User: What is the target, and where does the antibody sit on it?

Reply: It is an acyl carrier protein from Actinomycetes. The antibody Fv covers a largely helical, acid-rich surface with a hydrophobic patch and an adjoining loop. All structures and binding effects here are computed, with none drawn from measurements.

User: Here is the target sequence: MTLQPTTSPLDVEELRAVVADALELPVEEVTDDARFKEDLDVDSLISLEIAVRIEEQYGIRIDDSDLADLGSFRRIAELVRDRVASRSAA

And the starting Fv: VH: EVQLQQSGPGLVKPSQTLSLTCAISGDSVTSTSAAWNWIRQSPSRGLEWLGRTRYSSKWINDYAVSVKSRITINPDTSKNQFSLQLNSVTPEDTAVYYCARLSIFFEDGRIIYAIDVWGQGTMVTVSS VL: QAVVTQPASVSGSPGQSITISCTGTSSEVGRMDFVSWYQQHPGKAPKLIIYEVSNRPSGISYRFSGSKSGNTASLTISGLQAEDEANYYCSSGPSPRSFGGGTKVTVL

Modelled complex:
Amino acid sequence: MTLQPTTSPLDVEELRAVVADALELPVEEVTDDARFKEDLDVDSLISLEIAVRIEEQYGIRIDDSDLADLGSFRRIAELVRDRVASRSAA
Amino acid sequence: EVQLQQSGPGLVKPSQTLSLTCAISGDSVTSTSAAWNWIRQSPSRGLEWLGRTRYSSKWINDYAVSVKSRITINPDTSKNQFSLQLNSVTPEDTAVYYCARLSIFFEDGRIIYAIDVWGQGTMVTVSS
Amino acid sequence: QAVVTQPASVSGSPGQSITISCTGTSSEVGRMDFVSWYQQHPGKAPKLIIYEVSNRPSGISYRFSGSKSGNTASLTISGLQAEDEANYYCSSGPSPRSFGGGTKVTVL
Repeated sequence: MTLQPTTSPLDVEELRAVVADALELPVEEVTDDARFKEDLDVDSLISLEIAVRIEEQYGIRIDDSDLADLGSFRRIAELVRDRVASRSAA
Repeated sequence: EVQLQQSGPGLVKPSQTLSLTCAISGDSVTSTSAAWNWIRQSPSRGLEWLGRTRYSSKWINDYAVSVKSRITINPDTSKNQFSLQLNSVTPEDTAVYYCARLSIFFEDGRIIYAIDVWGQGTMVTVSS
Repeated sequence: QAVVTQPASVSGSPGQSITISCTGTSSEVGRMDFVSWYQQHPGKAPKLIIYEVSNRPSGISYRFSGSKSGNTASLTISGLQAEDEANYYCSSGPSPRSFGGGTKVTVL
């Protein structure tokens, strides 16, 4: 578990591993566009666990309104990238 | 009122398995707003988080790296309990063991985290 | 995971205010937004007194307050009383996985 400096670019494959671990799925199944509910049969309530792990790993806030964006890895990566960039600019 | 009641033996021999149980009243082990933790305390290491289990459409477990190879935390939904098993114990595992509820909920649009309920503690001595 | 550091002990006289620090080890200031504080009297389980830096659970005296600046969170106990003599632990990060070493508060 390696912490990254706040100004480093997002390591997308590290994030994929975090998400795959939260889903308890092989990382190979968590492709960019796989839809967690429809394609991977993951209950929509898992979004909170994903948010918890992201907050822990990256030290950022995931708001209640963001949970709808946690339905695929692509959406998660876009969200995390934006929030990490915002944290650095503050 | 949520309460956590611990049970299990206080003396375990080296190389055996430490087993403890935490009974929950006033809440459900399947609550999606909670995670169920084991934490131990010793003079040499202070408070040390060991792991947790949480139900979120399926059971999700998370274990401290230091014990990951030896620990299992299991829910028991029929008894509304969760357990700790720690294999291959040594005298270094001597500690007071606590179960604890981590509340996870939204407030003012944010995720709030609070270890808000603790069991009474179980002193476990690992000795021949 | 971030490791937090606390002073080993702090003392004060009845009626005074004391402050306990909890300092993170990394440059990641964001994790200090999730600090919680626990009070533990001898032989008892820890009890939550502050969460999310500054929030008091129901039943916790207003004499306990929390704040943060940068990577340091602080617990302040105002109007110090004999029953405040205990060990105090902080934990950082949103899902607590580690605790500070604890601070023994002595009321003189």

Numbering runs sequentially along each chain, without an antibody scheme. What touches what?

Reply: In CDR-H3, VH I104, F106 and I111 gather around target L48, while VH Y113 meets target V52 and E55. VH R54 pairs with target E49, and VL E52 with target R61. CDR-L1 and CDR-L3 reach target E55 and E56.

User: Quick sanity check on VL D33T: predicted gain, loss, or wash?

Reply: Wash. The CDR-L1 aspartate only grazes target R61, and the threonine, in a different pose, only grazes target E56. Neither side chain seems to contribute much, and the starting sequence remains the working design.

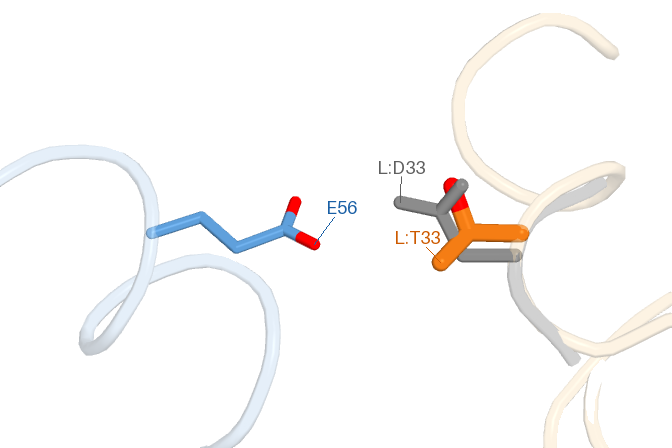
VL D33T near target E56, with the old binder laid onto the new pose; in the close-ups, the old side chain is gray, the new one orange and target residues blue. Dashes in these pictures mark polar contacts in a single prediction; the discussion ignores those that don't recur across predictions.

User: Gain, loss or no change expected from VH G109N?

Reply: No real change. This CDR-H3 position makes a backbone-to-backbone hydrogen bond with target D64, which needs no particular side chain. Asparagine keeps it and also rests against D64, while VH Y113 loses contact with target V52. Glycine stays.

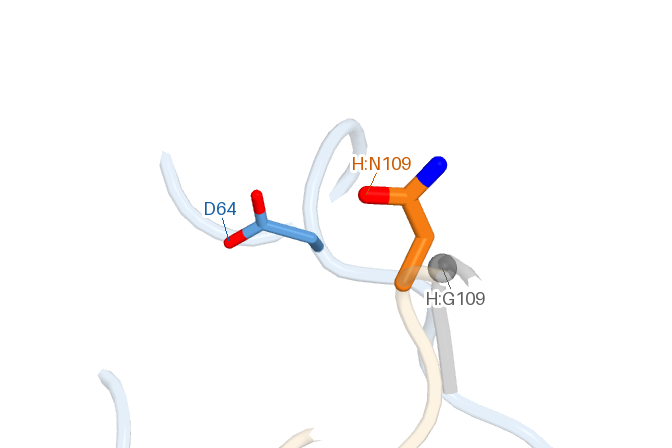
VH G109N beside target D64.

User: Classify the predicted effect of VH I60V on affinity: enhancing, neutral, or detrimental?

Reply: Neutral. The CDR-H2 isoleucine lies against target I46 and E49. Valine, one carbon smaller, reaches only E49, so the I46 contact appears dispensable. The substitution is not kept.

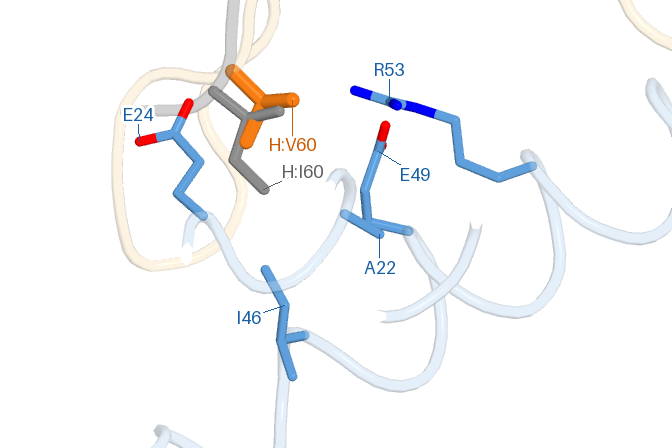
VH I60V among target A22, E24, I46, E49 and R53.

User: Quick check on VH I111E: does the model give a gain, loss, or wash?

Reply: A large loss. The isoleucine nestles against target L48 and A51, and its backbone hydrogen-bonds to target R61. With glutamate, no reliable pose emerges. Burying a charge against that hydrophobic patch is probably costly, especially on an acidic target. Isoleucine stays.

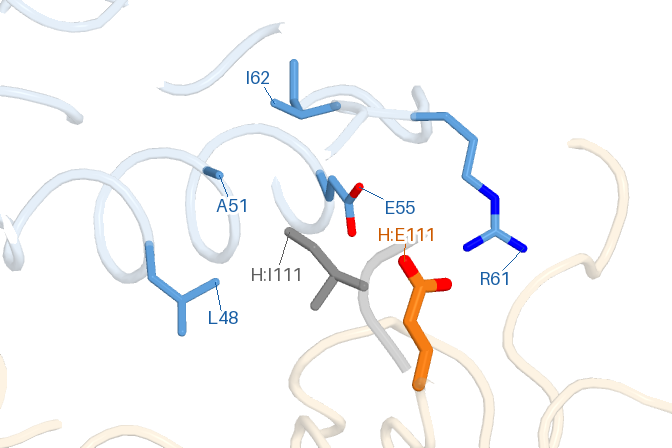
VH I111E laid onto the earlier design's pose, with target L48, A51, E55, R61 and I62.

User: Gain, loss or no change predicted for VH I60T?

Reply: Essentially no change. Threonine gives up the contacts with target I46 and E49 and merely brushes target R53. Taken with valine, this suggests that hydrophobic bulk matters little here. The working design is unchanged.

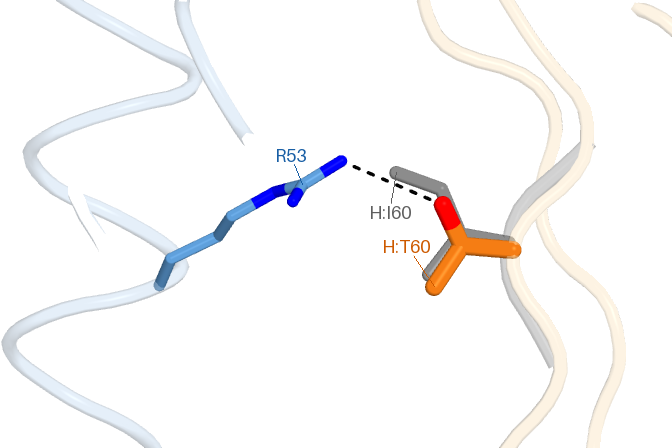
VH I60T near target R53, with the old binder laid onto the new pose.

User: How would you classify VH Y113N for modelled affinity: enhancing, neutral, or detrimental?

Reply: Neutral. Tyrosine leans on target V52 and hydrogen-bonds to target E55, whereas asparagine just skims target L48. The pose differs, so another arrangement may be compensating for those lost contacts. Tyrosine is retained.

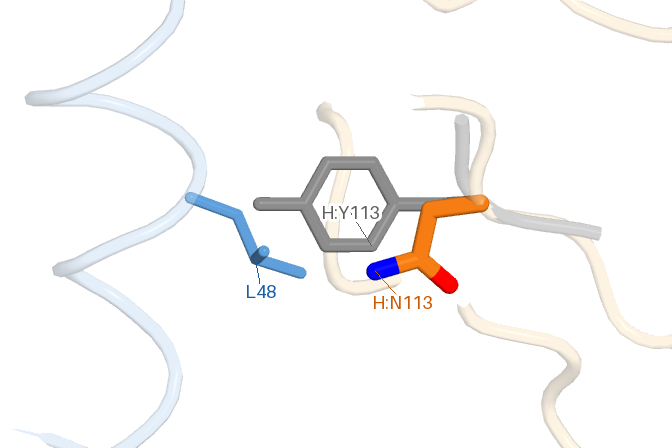
VH Y113N near target L48, with the old binder laid onto the new pose.

User: Sanity check on VL F34L: computed gain, loss, or wash?

Reply: Wash. The CDR-L1 ring lies against target E55 and R61, while leucine finds no lasting contact in a different pose. The contacts don't explain why losing the ring costs so little. Phenylalanine stays.

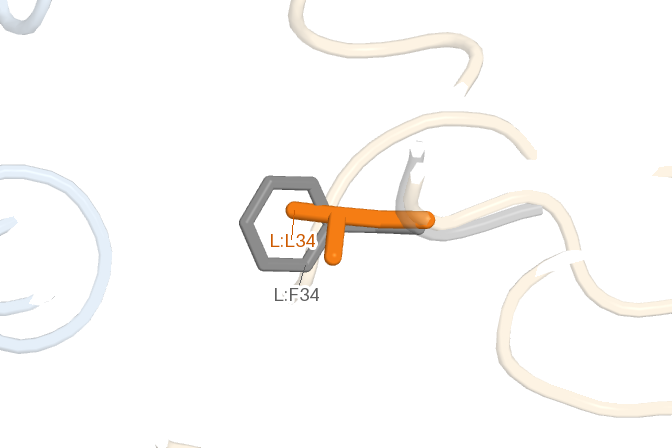
VL F34L, with the old binder laid onto the new pose and no target residue close enough to draw.

User: Is the prediction for VH Y113E a gain, loss or no change?

Reply: A large loss. The tyrosine's contacts with target V52 and E55 give way to no dependable pose at all. Glutamate would put a negative charge beside E55, and repulsion could explain why it fares so much worse than uncharged asparagine. It is dropped.

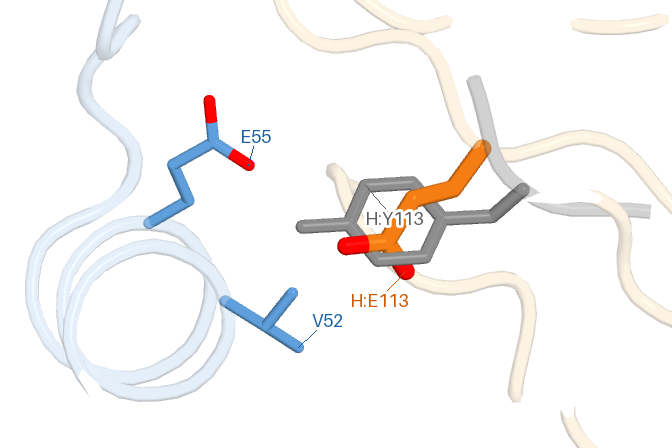
VH Y113E with target V52 and E55.

User: Classify VH N61I by expected affinity: enhancing, neutral, or detrimental?

Reply: Enhancing. The CDR-H2 asparagine makes only glancing contact with target E24 and R53, and isoleucine has no persistent partner, so the benefit is probably indirect, perhaps through loop shape. Elsewhere, VL F34 gains contact with target I60, VH Y113 leaves target V52, and VH R54 comes near the like-charged target R53. These mixed changes don't clearly account for the gain. This variant becomes the working design.

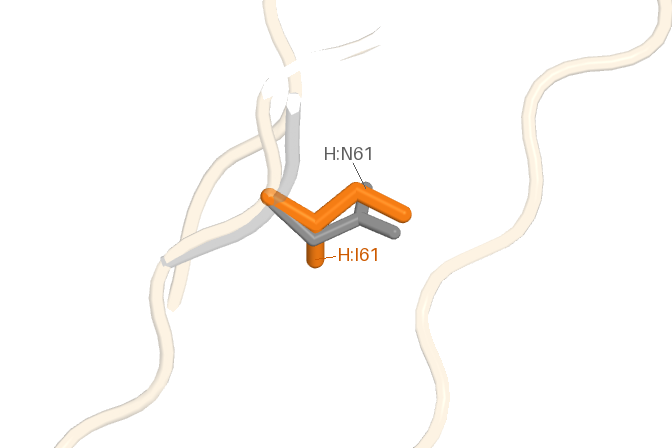
VH N61I, with the old binder laid onto the new pose and no target residue within drawing range.

User: Quick check on VH Y113R: predicted gain, loss, or wash?

Reply: Loss. Arginine turns the hydrogen bond with target E55 into a salt bridge and touches target V52, but the pose shifts. VH S56 loses a hydrogen bond to target E49, and VH K58 a salt bridge to target D21, both present in the working design. VH I60 settles against E49 and VH R54 moves away from target R53, but these changes apparently don't compensate. Tyrosine stays.

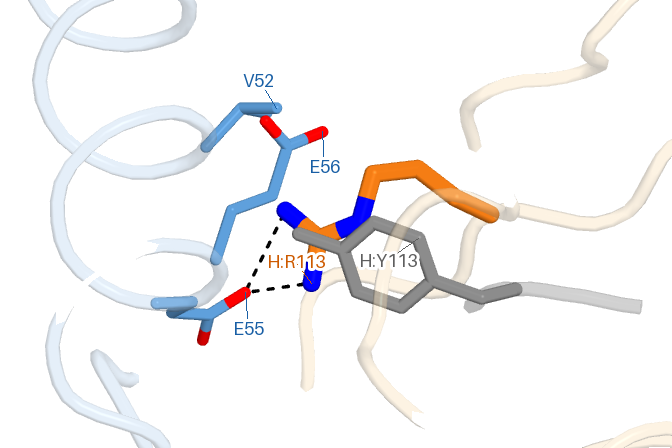
VH Y113R with target V52, E55 and E56.

User: Gain, loss or no change in the model from VH Y113F?

Reply: A large loss. Phenylalanine lacks the hydroxyl that bonds to target E55, and in a different pose it only brushes target L45. The polar tip therefore seems to matter, and the ring alone is not enough. Asparagine, tolerated in the starting design, is also polar and uncharged. Phenylalanine is not kept.

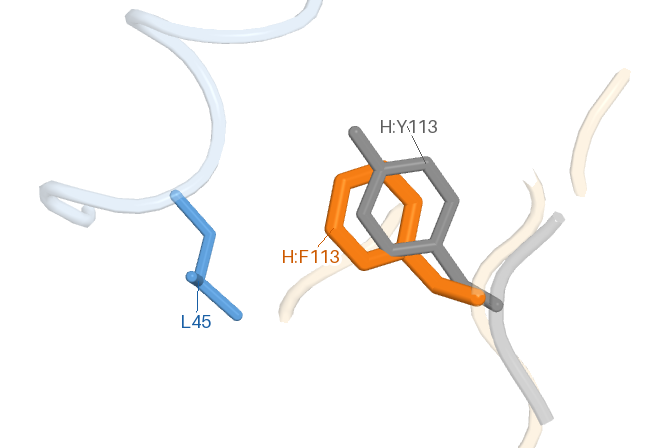
VH Y113F near target L45, with the old binder laid onto the new pose.

User: Classify the computed effect of VH R54Y on affinity: enhancing, neutral, or detrimental?

Reply: Strongly detrimental. The CDR-H2 arginine forms a salt bridge with target E49, despite sitting near target R53. Tyrosine cannot supply that charge, and the variant has no trustworthy pose. The ion pair likely anchors this loop, so arginine stays.

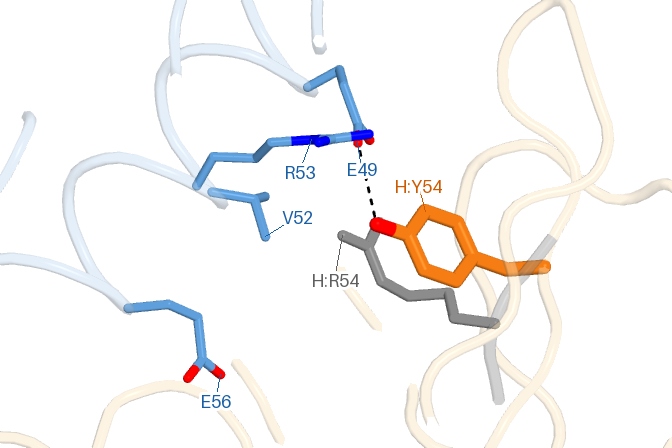
VH R54Y with target E49, V52, R53 and E56.

User: Sanity check on VL P94E: expected gain, loss, or wash?

Reply: A large loss. The CDR-L3 proline sits against target E55 and E56. With glutamate, the pose changes, and the new side chain still ends up near a like charge, target E24. Repulsion is a plausible cause, as is losing proline's restraint on the loop. Proline is retained.

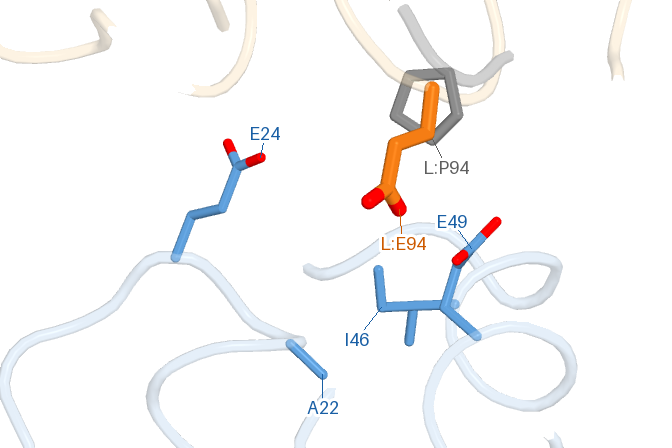
VL P94E with target A22, E24, I46 and E49, the old binder laid onto the new pose.

User: Gain, loss or no change predicted from VL E52D?

Reply: Gain. Both acids form a salt bridge with target R61 from CDR-L2, but with aspartate, VL D33 adds a backbone hydrogen bond to the same arginine. The shorter side chain may let R61 settle closer to CDR-L1. The working design now carries VH N61I/VL E52D.

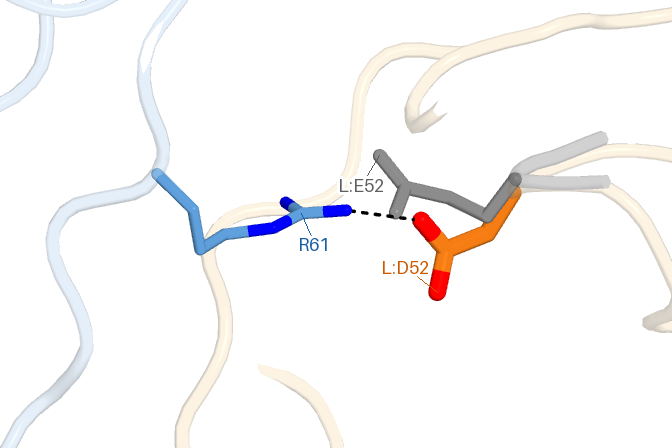
VL E52D beside target R61.

User: On that background, classify VH Y113R for predicted affinity: enhancing, neutral, or detrimental?

Reply: Strongly detrimental. Arginine again replaces the hydrogen bond to target E55 with a salt bridge and reaches target V52. This time, VH I111 loses its contacts with target A51 and E55. On both backgrounds, the long charged side chain seems to gain its ion pair at the expense of other contacts. Tyrosine stays.

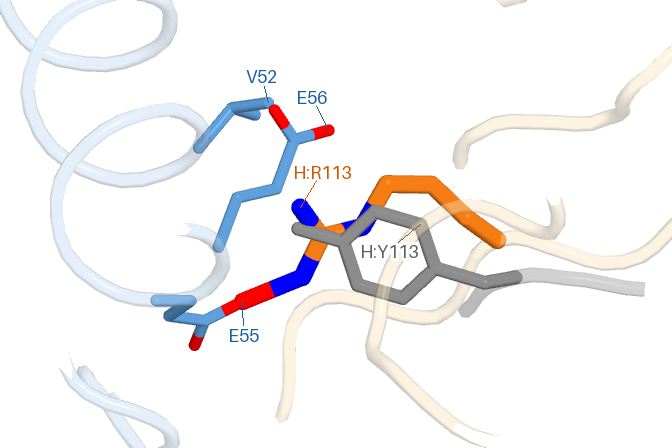
VH Y113R on the VH N61I/VL E52D background, with target V52, E55 and E56.

User: Which design comes out best overall?

Reply: VH N61I/VL E52D. It is predicted to bind far better than the start, though its modelled interface is only moderately certain.

Its sequence is: VH: EVQLQQSGPGLVKPSQTLSLTCAISGDSVTSTSAAWNWIRQSPSRGLEWLGRTRYSSKWIIDYAVSVKSRITINPDTSKNQFSLQLNSVTPEDTAVYYCARLSIFFEDGRIIYAIDVWGQGTMVTVSS VL: QAVVTQPASVSGSPGQSITISCTGTSSEVGRMDFVSWYQQHPGKAPKLIIYDVSNRPSGISYRFSGSKSGNTASLTISGLQAEDEANYYCSSGPSPRSFGGGTKVTVL

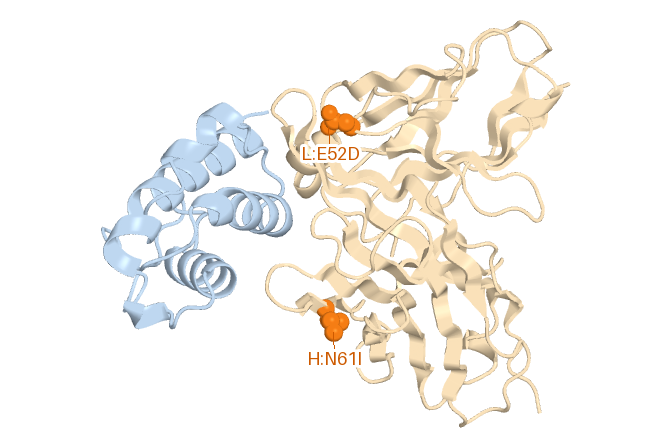
The whole final complex, with the target pale blue, the binder pale orange and side chains that differ from the start as orange spheres.

User: What does this target want from a binder?

Reply: The predictions favor a hydrophobic center surrounded by well-matched polar contacts. VH I111 covers target L48, A51 and V52, with VH F106, which no variant tests, alongside at target L48 and L67. Around them, the models favor positive VH R54 facing target E49, a short acid at VL 52 facing target R61, an uncharged hydrogen-bonding tyrosine at VH 113 facing target E55, and proline at VL 94 against target E55 and E56. Isoleucine at VH 61 appears to help indirectly. VH 60, VH 109, VL 33 and VL 34 tolerate the substitutions tried on the starting design.

The predictions argue against glutamate at VH 111, VH 113 or VL 94, and against giving up the charge at VH 54. They also disfavor phenylalanine and arginine at VH 113: even on this acidic surface, a new salt bridge can come with a worse overall fit.